Designing a nanobody against a YraN family protein

The target is a YraN family protein from Litorivivens sp.: MARKVRIISRNFRSRFGEIDLIGYHRQELVFFEVRFRRHQHYGGAAMSVDRRKQQRLLKTAQFYLTANPDAQTKPCRFDVLAITLDNSQLEYTWYKAAFTATDIYPDAF

The starting nanobody, numbered sequentially along its chain, is: EVQLVESGGGLVQAGESLRLSCAASGSLSNVDYVGWYRQPPGKQREGVAAIFGEYPRFYAESVKGRFAISKANAKNTVYLQMNSLRPEDTAVYYCKVRRGDSKYWGQGTQVTVSS

A model of the two together, with the target as the first chain:
């Protein structure tokens, strides 16, 4: 994460799921879903996070914030970090705000 | 059943602040989310800010850094602090609560920002 992201937690777990990375980017608290991408095939929605996973990520983020008062008032977002192995080299694609809290409840907006 | 009543709207000049309140008739400590929404004149209702559970707070890009949502469970009240108001913030502002499959809306409060 050399793009000015300060990672503060890795593999944070709750009863509802796990968040792969948690960090700060600028003034936002970012919850990362890390996806390993098969470098020869994209199945249309390969980078999307399904609604059930989104709900579990939200619940797990809530547990994290309960334990971390300094982060409780920060604006939050959910990102996807896609990792592809290409000729023995790791490549990273960063999808910022890959889904929002309102995507988790489609009738919220 | 939860009833929601918004207050704190009014007419202000650009650059001023307002604080909206949403009083709930029941507990807000066991809800999926609370949020503020707005409907500008002639436009569809849009989300402004939300708290999911107790902590993660999300904001529309247009209000980040200017608006702050908060929830006081002891008072069954949700707040929206609106700073540096602009004419494009003019809208009817609504409070919403979701608990399970149930969604509750307030009747709205008018915010008008003159240039």
């Amino acid at each position: 994460m050399a793009r000015k992201v300060r990672i503060i937690s890795r593999n944070f777990r709750s009863r509802f799921g796990e968040i792969d990375l948690i960090g700060y980017h600028r003034q936002e608290l970012v919850f990362f879903e890390v996806r390993f991408r098969r470098h020869q095939h994209y199945g249309g929605a390969a980078m999307s996070v399904d609604r059930r996973k989104q709900q579990r990520l939200l619940k797990t983020a809530q547990f994290y914030l309960t334990a971390n008062p300094d982060a409780q008032t920060k604006p939050c977002r959910f990102d996807v970090l896609a990792i592809t192995l290409d000729n023995s080299q790791l490549e990273y694609t960063w999808y910022k705000a890959a889904f929002t809290a309102t995507d988790i409840y489609p009738d919220a907006f | 059943e939860v009833q929601l009543v918004e207050s704190g709207g009014g007419l202000v000049q650009a650059g001023e602040s307002l604080r909206l309140s949403c009083a709930a008739s029941g507990s807000l400590s066991n809800v999926d989310y609370v949020g503020w929404y707005r409907q500008p004149p002639g436009k569809q209702r849009e989300g402004v800010a939300a708290i999911f559970g107790e902590y993660p707070r999300f904001y529309a890009e247009s209000v980040k850094g200017r608006f702050a949502i908060s929830k006081a469970n002891a008072k069954n009240t949700v707040y929206l602090q609106m700073n540096s108001l602009r004419p494009e913030d003019t809208a009817v502002y609504y409070c919403k609560v979701r608990r399970g499959d149930s969604k509750y809306w307030g009747q709205g409060t008018q915010v008008t920002v003159s240039s």

All structures here are models, and every effect on binding is a prediction drawn from them rather than a measurement.

We begin with Y33M+Y55H. The binder's Y33, in CDR1, rests against target Y105 and A108, while its Y55, in CDR2, lies on target L65, T66 and Q72. In the model, the pair appears detrimental to binding. The variant has no reliable placement on the target. Either tyrosine may supply a broad surface that its replacement cannot match, but we cannot separate the two effects. The starting sequence remains the working design.

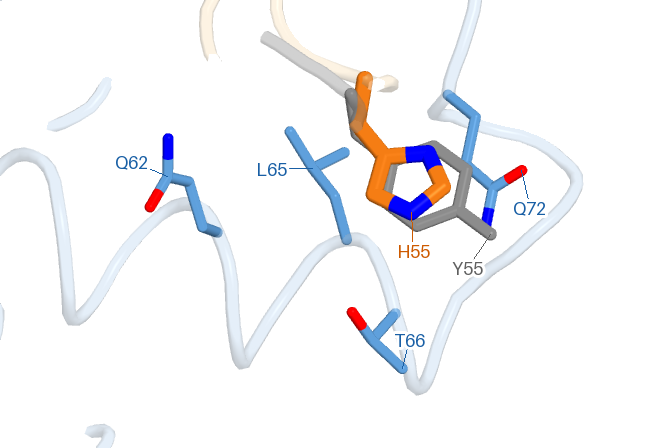
Y55H beside target Q62, L65, T66 and Q72, with the old side chain gray, the new one orange and target residues blue. In every panel, a dashed line is a polar contact in that particular model; only those that persist from model to model count as bonds in the text.

Next is F52L+K103S. F52, in the binder's CDR2, contacts target L58, A101 and Y105 and makes a backbone hydrogen bond to Q62; K103, in CDR3, forms a salt bridge with target D107. Introduced into the binder, F52L+K103S gives an improved predicted affinity. The leucine keeps the nonpolar contacts and adds target I104, while the serine only grazes D107. The backbone bond to Q62 passes to binder E54, and binder R57 gains a hydrogen bond to the backbone of target Q72. Leucine may let the loop settle better, though neither substitution is tested alone. Both enter the working design.

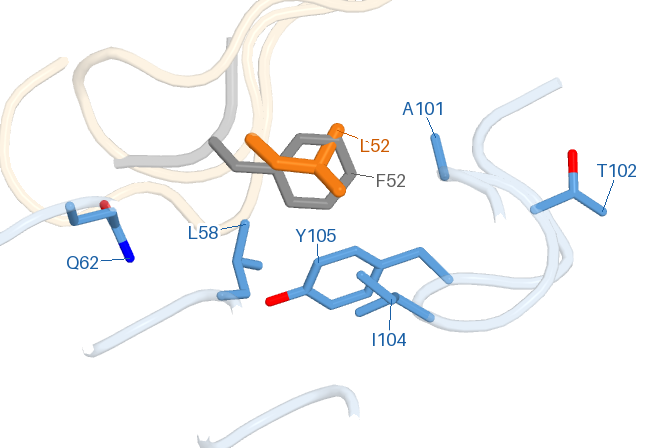
F52L with target L58, Q62, A101, T102, I104 and Y105.

R57Q alters a CDR2 arginine that bonds to the backbone of target Q72, leans on T73 and pairs backbone to backbone with C76. In silico, R57Q should lower affinity for the target sharply. No dependable binding mode emerges. Glutamine can still donate hydrogen bonds, but it is shorter and uncharged, and may hold this target loop less well. The arginine stays.

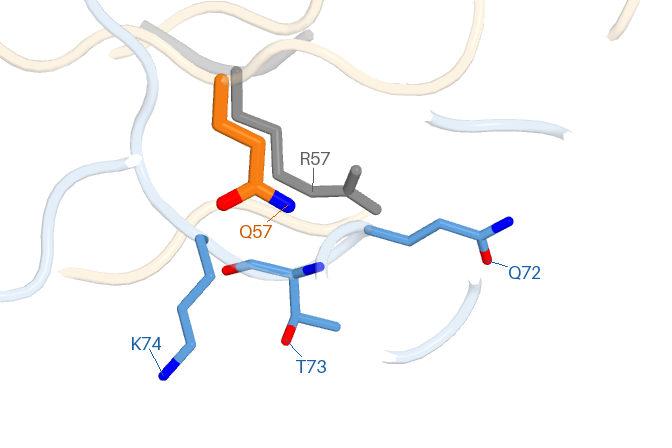
R57Q with target Q72, T73 and K74.

Consider Y55V+R98N. Binder Y55 covers target L65, T66 and Q72, and R98, in CDR3, makes a salt bridge with target D107. Against the working design, this variant is a large predicted regression. Its position on the target is uncertain. Valine offers much less surface than tyrosine and asparagine cannot form a salt bridge, so either could be responsible. Neither is kept.

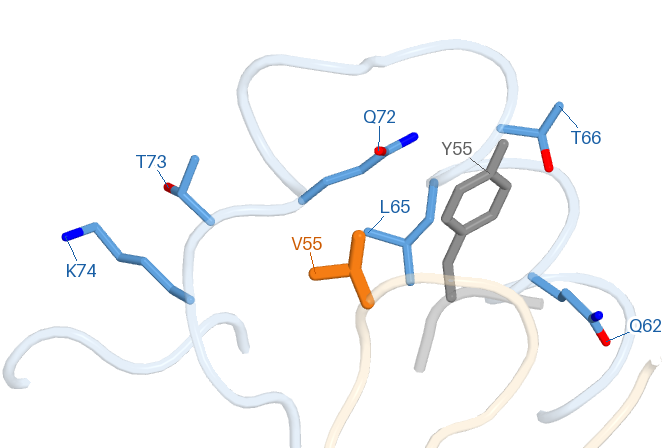
Y55V with target Q62, L65, T66, Q72, T73 and K74.

Y55G removes the same binder ring from target L65, T66 and Q72, this time with no other change. The substitution is predicted to compromise affinity. Glycine merely brushes target Q62 and L65. Nearby, binder P56 trades target Q62 for F78, and binder F58 loses target C76. The ring probably both covers the helix surface and steadies its neighbors, and the working design retains it.

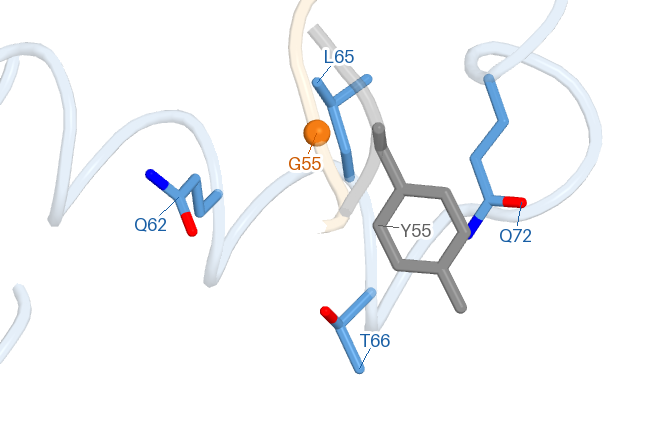
Y55G with target Q62, L65, T66 and Q72.

L52R replaces the binder leucine that sits among target L58, A101, I104 and Y105. As modeled, it appears strongly detrimental to binding. The variant finds no convincing pose. A likely reason is that burying a charge among largely nonpolar side chains strips it of water without offering a compensating partner. We keep the leucine.

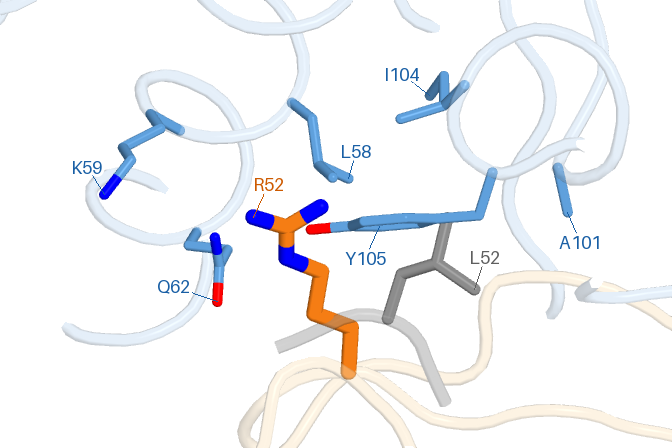
L52R laid onto the earlier design's pose, with target L58, K59, Q62, A101, I104 and Y105.

F58D changes the binder's CDR2 phenylalanine, which nestles against target C76, F78, A101 and F109. Introduced into the binder, F58D gives a severely compromised predicted affinity. The model cannot place the variant with confidence. Aspartate takes away a large hydrophobic ring and puts a carboxylate in an oily patch, and both changes are plausibly costly. F58 stays.

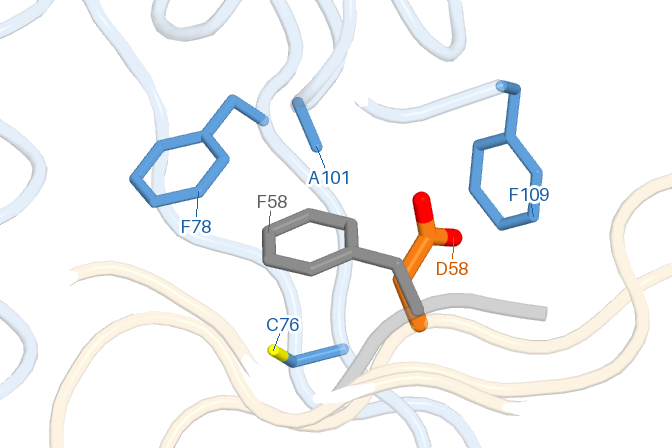
F58D with target C76, F78, A101 and F109.

R57H returns to the binder arginine that engages target Q72, T73 and C76. In silico, R57H should lower affinity for the target. Histidine preserves those contacts, but elsewhere binder L52 loses target I104, and binder E54 and P56 both lose target Q62. Together with R57Q, this suggests that arginine's length or charge helps seat the whole loop, so it is retained.

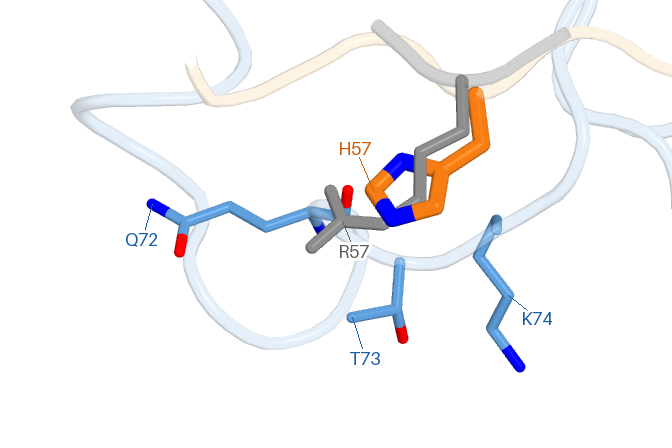
R57H with target Q72, T73 and K74.

K96R exchanges one positive side chain for another in CDR3, where the binder's lysine makes a salt bridge with target D107 and a hydrogen bond to its backbone. The computed result is a step back from the working design. Arginine keeps both interactions and also presses against D107, so the contacts do not explain the loss. The lysine remains.

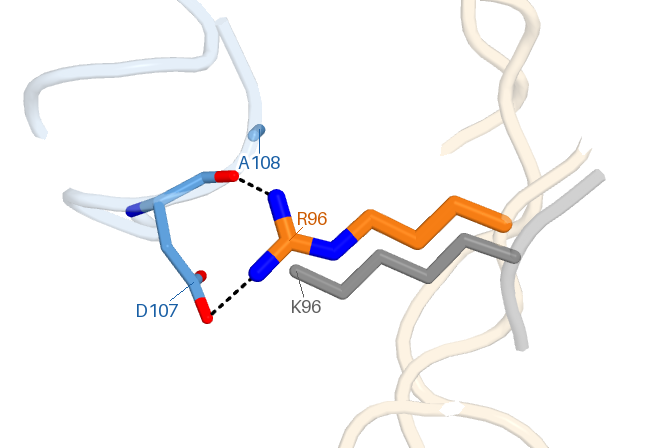
K96R with target D107 and A108.

G53L adds a side chain in CDR2, where the binder's glycine makes only faint contact with target Q62. This substitution is predicted to boost affinity greatly. Leucine lies against L58, K59 and Q62 on the target helix, and binder Y55 gains a backbone hydrogen bond to Q62. Lysine and glutamine have nonpolar stems beneath their polar tips, so the leucine probably buries surface that glycine left uncovered. G53L joins the working design.

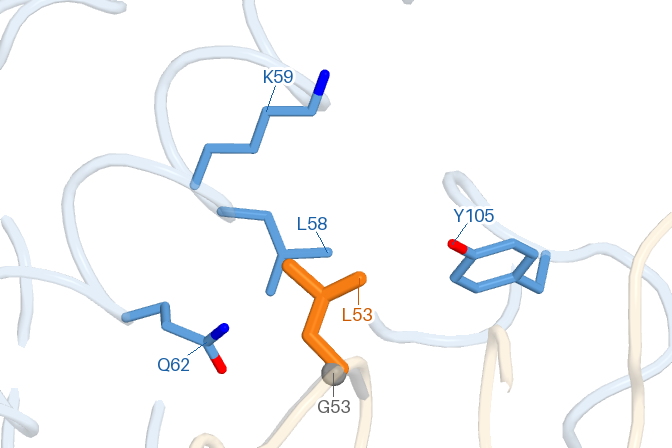
G53L with target L58, K59, Q62 and Y105.

P56V replaces a CDR2 proline that touches target L58, Q62 and L65. In the model, P56V appears beneficial to binding. Valine keeps target L58 and reaches C76 and F78 on the strand in place of the other helix residues. Binder F58 exchanges target C76 for T100, and binder R98 gains target Y105, while binder K64 loses its packing against target E28. The branched side chain may fill the nonpolar space between helix and strand better than proline does. We carry P56V forward.

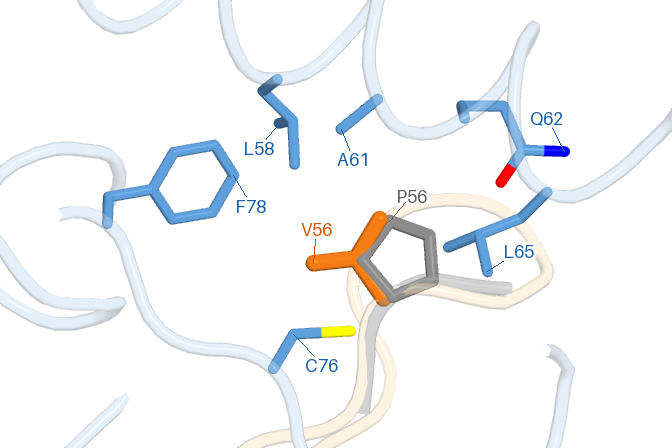
P56V with target L58, A61, Q62, L65, C76 and F78.

E54D shortens an acidic CDR2 residue whose contact with the target is a backbone hydrogen bond to Q62. Introduced into the binder, it gives a much weaker predicted affinity. Aspartate holds no persistent contact with the target, although binder K64 regains its packing on target E28. Since the lost bond comes from the backbone, the side chain may act indirectly, by influencing the shape of the loop. The glutamate stays.

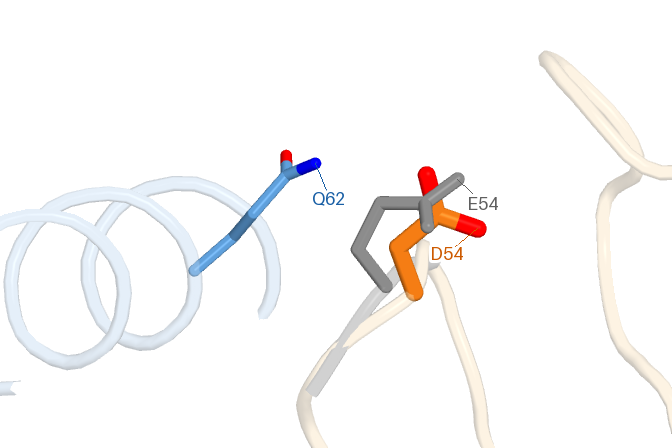
E54D with target Q62.

E54N puts a neutral amide at that same binder position, whose backbone bonds to target Q62. In silico, E54N should lower affinity substantially. Asparagine scarcely reaches Q62, and the bond is gone. Aspartate keeps the charge and asparagine drops it, yet both fare badly, which points to their shared shortness or backbone preferences. The working design is unchanged.

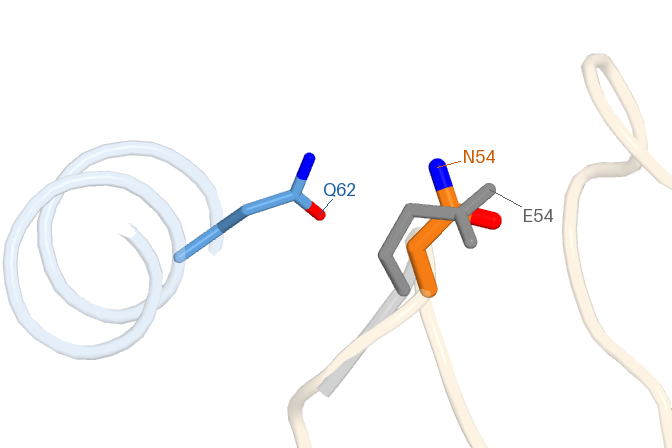
E54N with target Q62.

L53Y enlarges the binder leucine lying on target L58, K59 and Q62. Compared with the working design, the variant is a predicted regression. Tyrosine touches the same residues, so the contacts give no clear reason. Perhaps a flat ring fits this surface less closely than a branched chain. Leucine is kept.

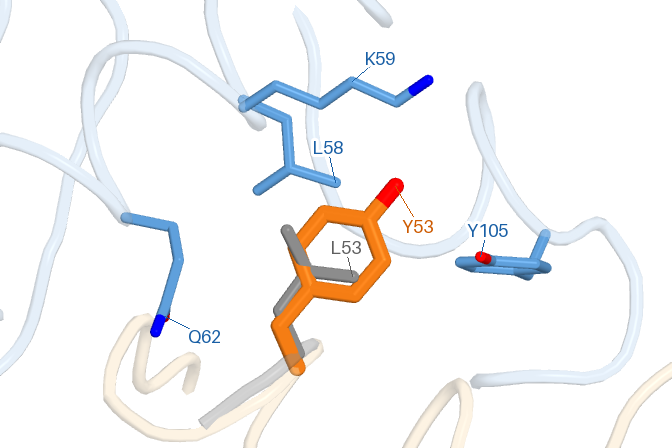
L53Y with target L58, K59, Q62 and Y105.

L52A+L53V trims two neighboring binder leucines, the first touching target L58, A101, I104 and Y105, the second target L58, K59 and Q62. The double substitution is expected to compromise affinity heavily. Alanine retains only target L58, and valine no longer reaches K59. Binder Y33 also loses its hold on target D107, and binder Y37 its hydrogen bond to the backbone of target A108, though K64 regains packing on target E28. Underfilling here seems to loosen other parts of the interface, but we cannot apportion the effect. Both leucines stay.

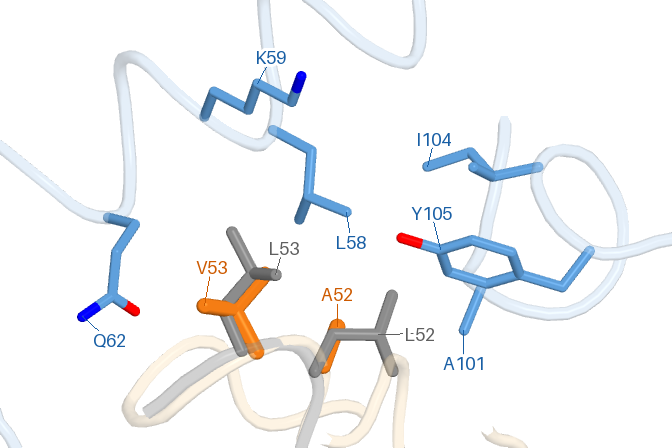
L52A+L53V with target L58, K59, Q62, A101, I104 and Y105.

Y55A cuts back the binder tyrosine, which now spans target Q62, L65, T66 and Q72 and bonds to Q62 through its backbone. By prediction, Y55A appears detrimental to binding. Alanine keeps the backbone bond but packs only against L65. Binder R98 loses target Y105, while binder K64 again packs on target E28. As with glycine, the missing ring is the likely cost, and the tyrosine remains.

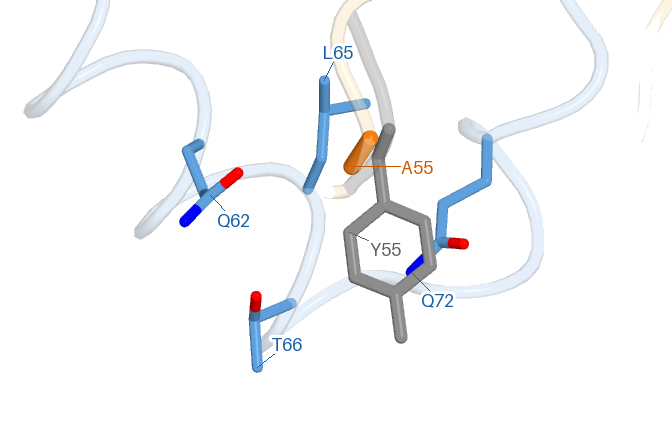
Y55A with target Q62, L65, T66 and Q72.

D32R reverses the charge of a CDR1 residue that rests on target Y105. Introduced into the binder, D32R gives a far lower predicted affinity. Arginine still touches Y105, but binder R98 no longer does. Binder E54 and Y55 lose their backbone bonds to target Q62, while binder L53 gains one and binder Y37 picks up target F109. The longer, positive side chain may shift how the nanobody sits, though the direct contact does not reveal why. D32 is retained.

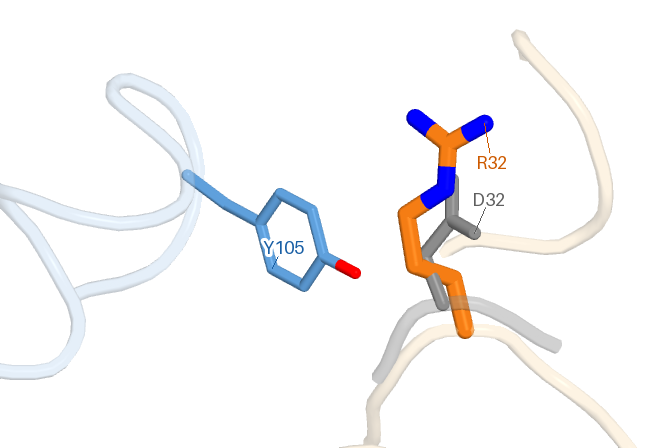
D32R with target Y105.

The best design overall carries F52L+G53L+P56V+K103S. It has a confidently modeled interface and is predicted to bind far better than the starting nanobody.

Its sequence is: EVQLVESGGGLVQAGESLRLSCAASGSLSNVDYVGWYRQPPGKQREGVAAILLEYVRFYAESVKGRFAISKANAKNTVYLQMNSLRPEDTAVYYCKVRRGDSSYWGQGTQVTVSS

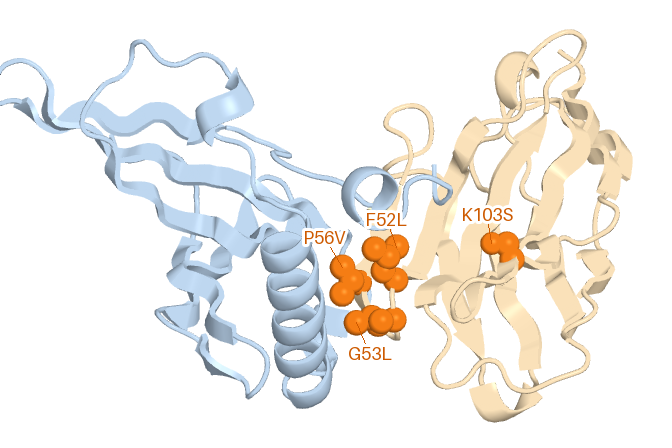
The final complex, with the target pale blue, the binder pale orange and the side chains that differ from the start shown as orange spheres.

What does this target want from a binder? The predictions favor a CDR2 that fills the nonpolar surface around target L58, F78 and A101 with well-sized hydrophobic side chains: leucine at binder positions 52 and 53, valine at 56 and phenylalanine at 58. They favor tyrosine at binder 55 to cover target L65, T66 and Q72, glutamate at 54, where the backbone bonds to target Q62, and arginine at 57, alongside target Q72, T73 and C76.

Near the target's C terminus, the favored design meets D107 with binder K96 and R98, and the surrounding Y105 and A108 with binder D32, Y33 and Y37. Several of these are not tested singly, so their individual worth is uncertain. The salt bridge from binder position 103 seems dispensable, at least alongside F52L.

The predictions disfavor charge at binder positions 52 and 58, shrinking 52 and 53 together, tyrosine at 53, small residues at 55, glutamine or histidine at 57, and arginine at 32. They also caution against assuming that a conservative substitution is harmless, since both E54D and K96R preserve charge yet weaken modeled binding.